Binder substitutions against a bacterial four helix bundle protein

Target, a bacterial four helix bundle protein: MNNKNHKTKDNPLTQKADEIARLVYKTSKKFPKDELYDLTSQLRRAAVSIILNIIEGFARKGTKEYRNFLYISYGSLKETKYLLYFAHRENYLNTREYEEILNLTEEVGKMLWATIKTIEKKLNFQ

Starting minibinder: GPLLSEEDREMLLFAGNLILELIEDLKDLEDDPKKKEQFENLRQRITAVIEQVESPKALQSEVGSVVQKFKDIKSGIKEVV

All structures and binding outcomes here were computed, and none was measured in an experiment.

1. The L29M variant was predicted to bind less strongly than the starting design, which remained the reference. Binder L29, in helix 1, lay against target R22 and Y25 and made a backbone hydrogen bond with target K29. Methionine kept all of this and also reached target K26, so the contacts did not explain the loss.

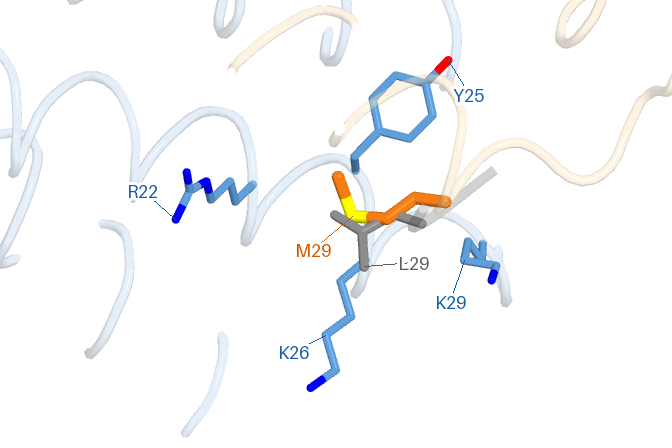
L29M, with the old side chain in gray, the new one in orange, and target R22, Y25, K26 and K29 in blue. Here and below, any dashes link polar atoms that lie close in one sampled model; only those that persist from model to model count as bonds in the text.

2. M11R was flagged for a predicted affinity gain and became the reference. The helix 1 methionine had rested on target F58 and K61, whereas arginine only grazed those two and target A59. Closer packing was therefore an unlikely cause. A long, polar side chain may simply have suited a partly exposed position better.

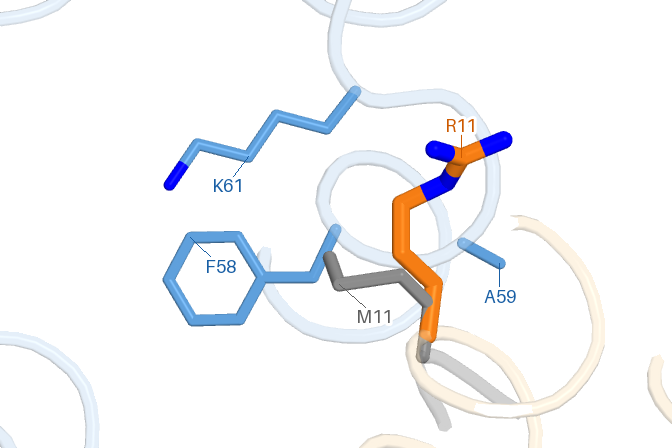
M11R beside target F58, A59 and K61.

3. After R11W, the modelled interface was less stable, so R11 stayed. Tryptophan restored the packing against target F58 and K61 that methionine had provided. Both fared worse than arginine, which suggested that covering this patch with a hydrophobic residue was no advantage in itself.

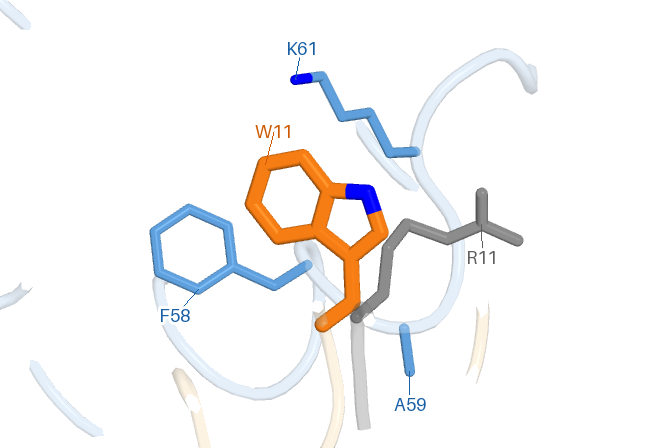
R11W beside target F58, A59 and K61.

4. Following A15F, the binder was expected to bind more weakly, and the substitution was dropped. The helix 1 alanine had only brushed target I55 and A59, while phenylalanine pressed against target I55 and E56. The ring may have been too bulky for the gap, or may have shielded the glutamate from water.

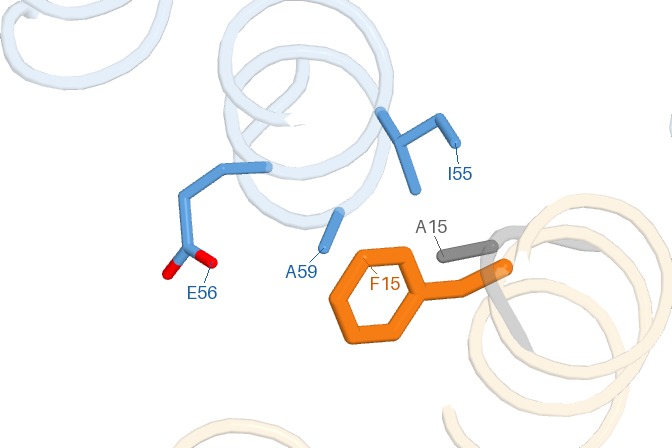
A15F with target I55, E56 and A59.

5. For the L22Y variant, predicted binding was far worse. Leucine in helix 1 had made a hydrophobic contact with target L52, and tyrosine extended to target D18, A21, V48 and I51 as well. Elsewhere, binder F39 lost target Y25 and binder V67 met target R60. Fitting a large ring with a polar tip here plausibly shifted the whole binder.

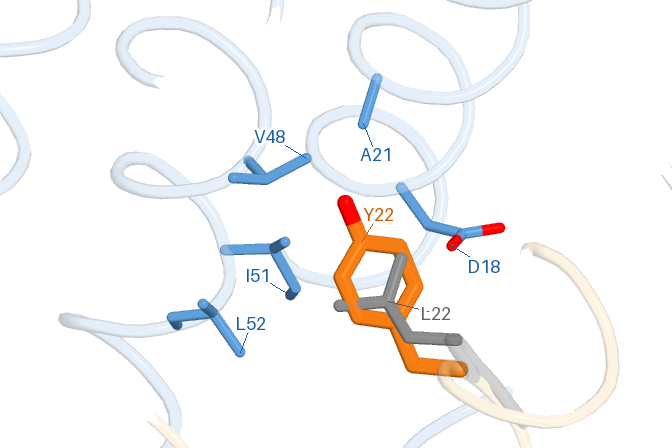
L22Y among target D18, A21, V48, I51 and L52.

6. Predicted binding with L18I and L29V, both in helix 1, held about level, and neither was adopted. Isoleucine kept target T14 and I55 but traded target T8 for I51. Valine lost target R22 while retaining target Y25, K26 and the backbone hydrogen bond with K29. Binder I77 also left target L52, and binder E21 approached the like-charged target D18.

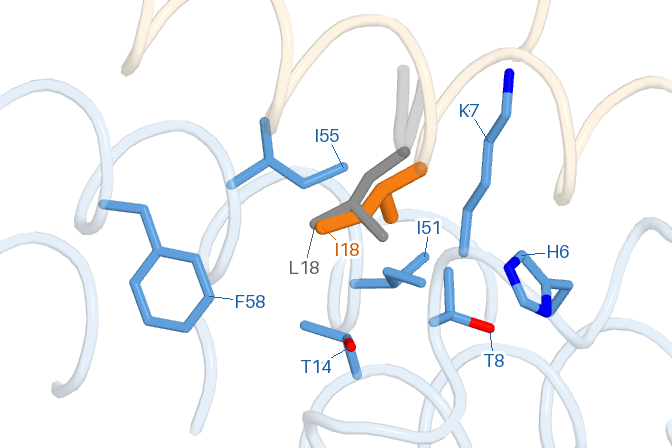
L18I with nearby target residues, including T8, T14, I51 and I55.

7. The variant with N17H and K74Q was predicted to bind more strongly and became the reference. In helix 1, asparagine had lacked a steady partner, whereas histidine touched and hydrogen-bonded to target H6. In helix 3, glutamine lay against target L52 just as lysine had. This variant alone could not show which substitution mattered.

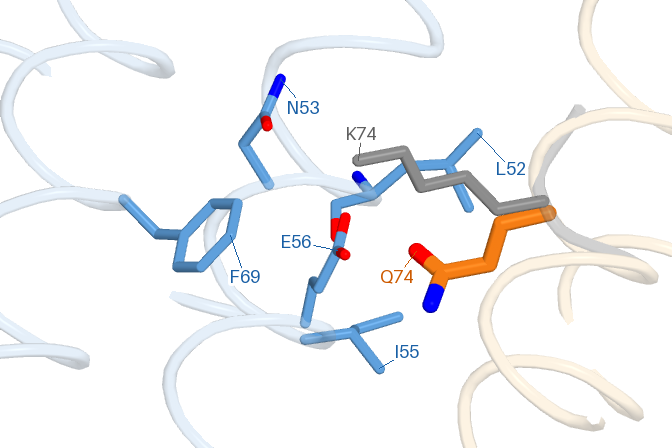
K74Q with target L52, N53, I55, E56 and F69.

8. H17N came out as making little difference to computed affinity. The reversion removed both the packing and the hydrogen bond with target H6 at no evident cost, which pointed to K74Q as the source of the preceding gain. The unchanged contact with target L52 did not explain why glutamine helped. The reference kept H17.

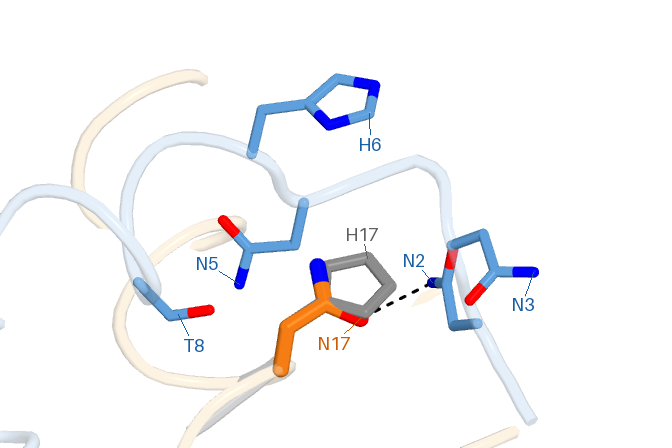
H17N near target N2, N3, N5, H6 and T8.

9. After L29V alone, the modelled interface was about as stable as before, and L29 stayed. Valine kept target Y25 and the backbone hydrogen bond with target K29, but touched target K26 in place of R22. Binder D25 also lost its salt bridge to target R22, suggesting that these arginine contacts were dispensable or compensated.

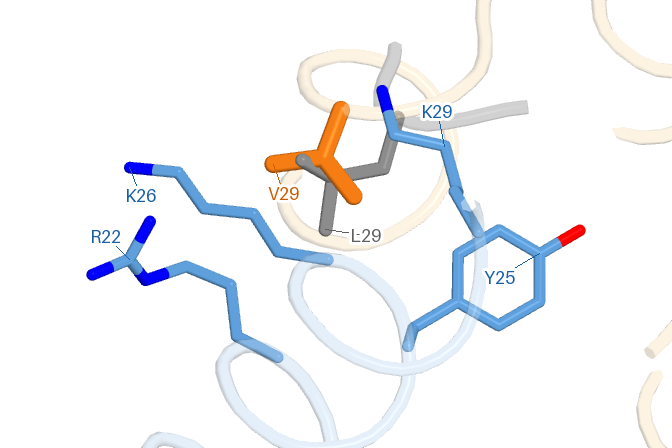
L29V with target R22, Y25, K26 and K29.

10. Following V81W, the binder was predicted to bind much more weakly. The C-terminal valine had nestled against target Y25, R44 and R45. Tryptophan lay on target Y25, R44 and V48, with a backbone hydrogen bond to R45. Although binder R11 and L22 gained contacts, binder L26 and F39 both lost target Y25, so the indole probably disrupted the packing around that tyrosine.

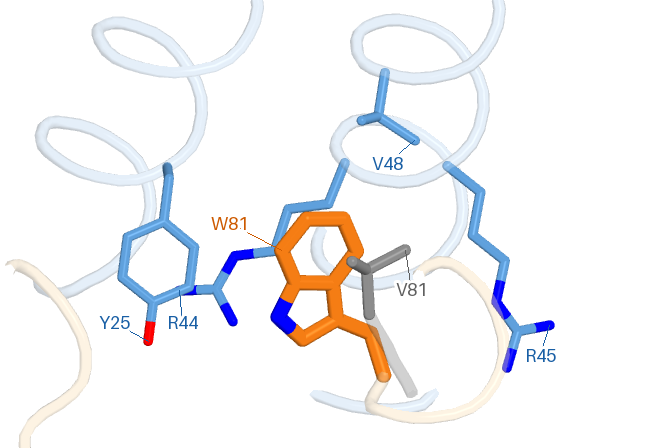
V81W with target Y25, R44, R45 and V48.

11. For the variant with R11Y and L26Y, both in helix 1, computed binding was far worse. Y11 packed against target K61, replacing a like-charge encounter. Y26 kept target Y25, added target A21 and V48, and hydrogen-bonded to the A21 backbone. Meanwhile, binder L22 moved from target L52 to V48, and binder E30 lost its packing against target Y25. Neither substitution could be blamed separately.

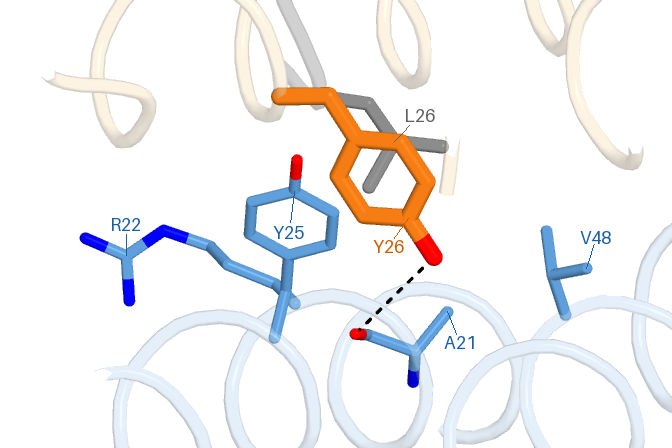
L26Y with target A21, R22, Y25 and V48.

12. Predicted binding with R11L worsened. Leucine removed the positive charge near target K61 but made only glancing contact with target F58, A59 and K61. Arginine had now outperformed methionine, tryptophan and leucine despite that nearby lysine. This fitted a preference for a polar residue, though the contacts gave no clear reason.

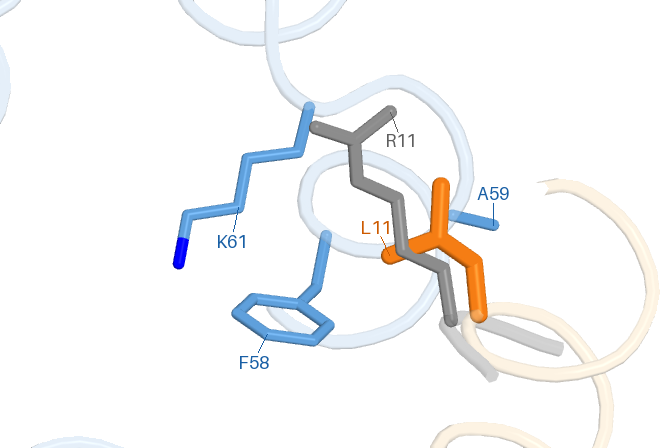
R11L beside target F58, A59 and K61.

13. The variant with L12F and E30Q was expected to bind less strongly. Phenylalanine in helix 1 sat on target A59 as leucine had, and the loop glutamine preserved glutamate's packing and hydrogen bond with target Y25. Binder F39, however, lost its contact with that tyrosine. The added bulk, the removed charge or both could have been responsible.

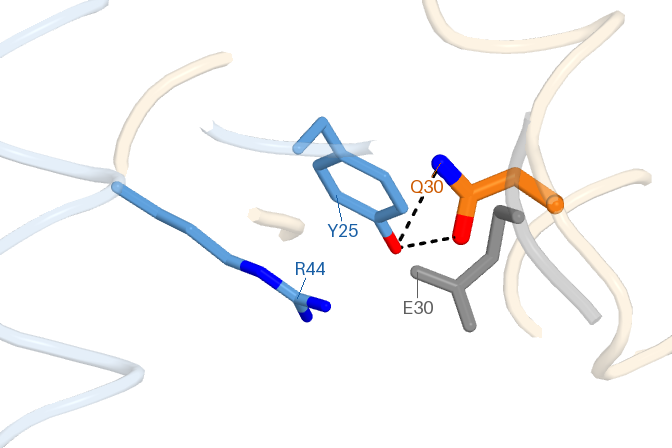
E30Q with target Y25 and R44.

14. I77E was flagged for a large predicted affinity loss. The helix 3 isoleucine had covered target L52, whereas glutamate found no steady partner. Binder K78 also left target L52 and binder F39 left target Y25, and new contacts from binder R11 and L26 did not make up the difference. A carboxylate was probably a poor match for this hydrophobic surface, since it is costly to remove from water.

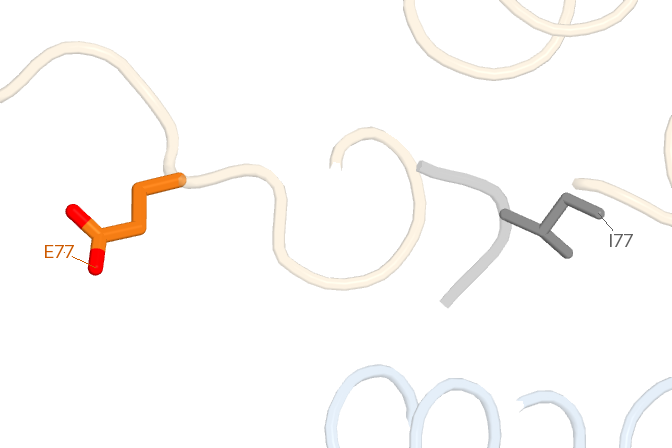
I77E, with the old binder laid onto the new pose.

15. After H17Y and L26F, the modelled interface was about as stable as the reference, which stayed unchanged. Y17 gave up target H6, while F26 kept target Y25 and added target A21 and V48. Among other shifts, binder L22 and E30 lost the same packing as in variant 11. Those losses alone were thus unlikely to explain that earlier drop, leaving R11Y or the Y26 hydroxyl as candidates.

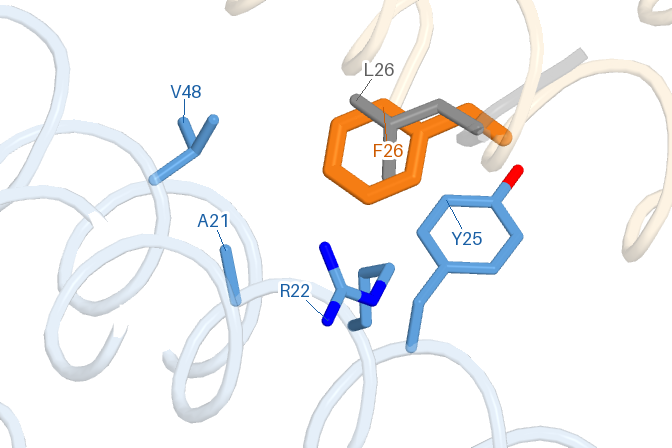
L26F with target A21, R22, Y25 and V48.

16. Predicted binding with V81I held, and V81 stayed. Isoleucine retained target Y25, R44 and R45 and reached target V48. Unlike tryptophan, it did so without pulling binder L26 and F39 away from target Y25. The site apparently had room for one more carbon but did not reward it.

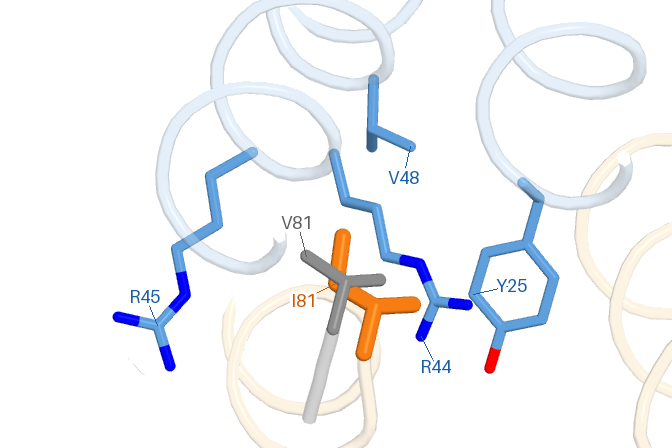
V81I with target Y25, R44, R45 and V48.

17. For the variant with L29D and K71D, computed binding was essentially no different, and neither was kept. D29 exchanged packing against target R22 and Y25 for a salt bridge to R22 and contact with target K26, retaining the backbone hydrogen bond. In helix 3, D71 turned a like-charge approach to target R60 into a salt bridge but sat near the acidic target E56. Gains and costs may have cancelled.

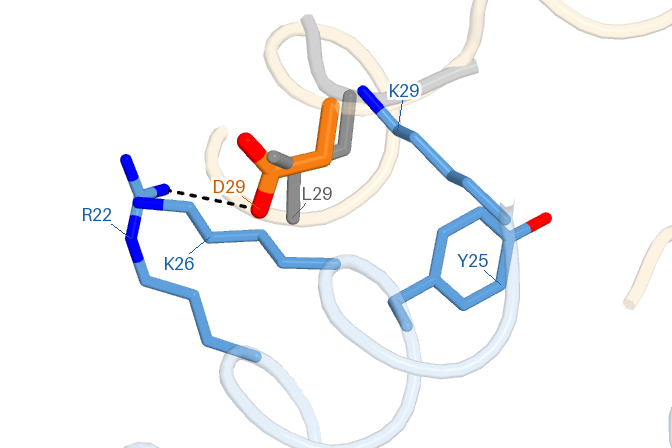
L29D with target R22, Y25, K26 and K29.

18. Following V67L, the binder was predicted to bind more strongly, and this variant became the reference. The helix 3 valine had scarcely reached target R60, whereas the longer leucine settled against both target A59 and R60, plausibly filling a gap. Binder R11 also gained packing against target A59, and binder K71 no longer sat close to the positive charge of target R60.

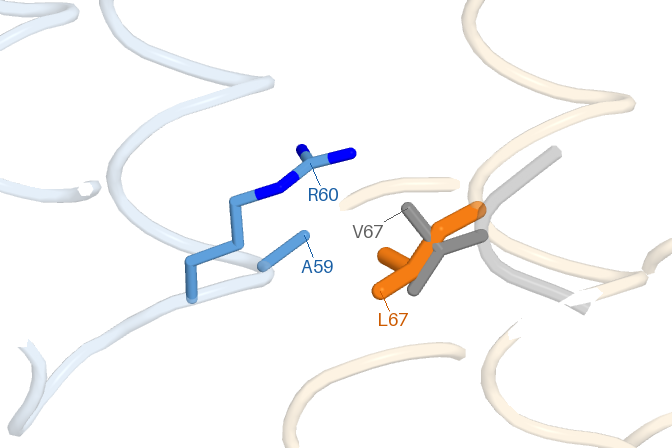
V67L with target A59 and R60.

19. The F14D variant was predicted to bind about as strongly as the reference and was not adopted. The helix 1 phenylalanine had leaned on target K7 and F58, while aspartate only skimmed target T8. The aromatic contact may have contributed little, or a negative charge near the target's lysines may have offset its loss.

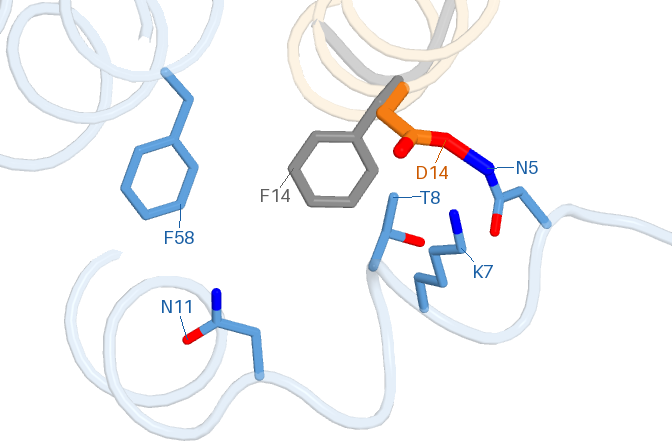
F14D near target N5, K7, T8, N11 and F58.

The best design was variant 18, which carried M11R, N17H, V67L and K74Q. Its predicted binding was far better than that of the start, and its interface was modelled with confidence.

Final sequence: GPLLSEEDRERLLFAGHLILELIEDLKDLEDDPKKKEQFENLRQRITAVIEQVESPKALQSEVGSVLQKFKDIQSGIKEVV

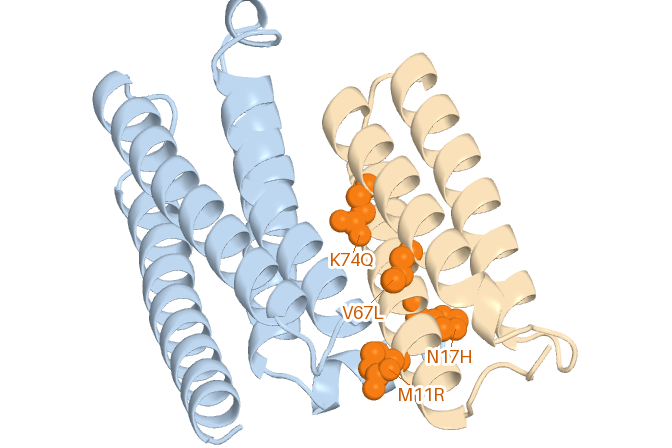
The final complex, with the target in pale blue, the binder in pale orange and the side chains that differ from the start as orange spheres.

Overall, the predictions favored moderately sized hydrophobic side chains around two target residues, L52 and Y25. Binder L22 and I77 covered the first, while binder L26, L29, F39 and V81 gathered around the second, with a hydrogen bond from binder E30. Valine and isoleucine served equally at binder position 81. Binder L18 and I19 extended the hydrophobic face onto target I55, though neither was tested alone.

Toward target E56 through K61, the predictions favored arginine at binder position 11, leucine at 67 and glutamine at 74, which hydrogen-bonded to target E56 in the final model. Binder positions 14, 17 and 29 were more forgiving, although methionine at 29 was unfavorable.

The models argued against large aromatics at binder positions 15, 22 and 81, a negative charge at 77, and hydrophobic replacements for R11. Extra contacts or salt bridges often brought no predicted gain, and several of the largest losses coincided with binder F39 leaving target Y25. The favored designs added reach where there was room while leaving that packing intact.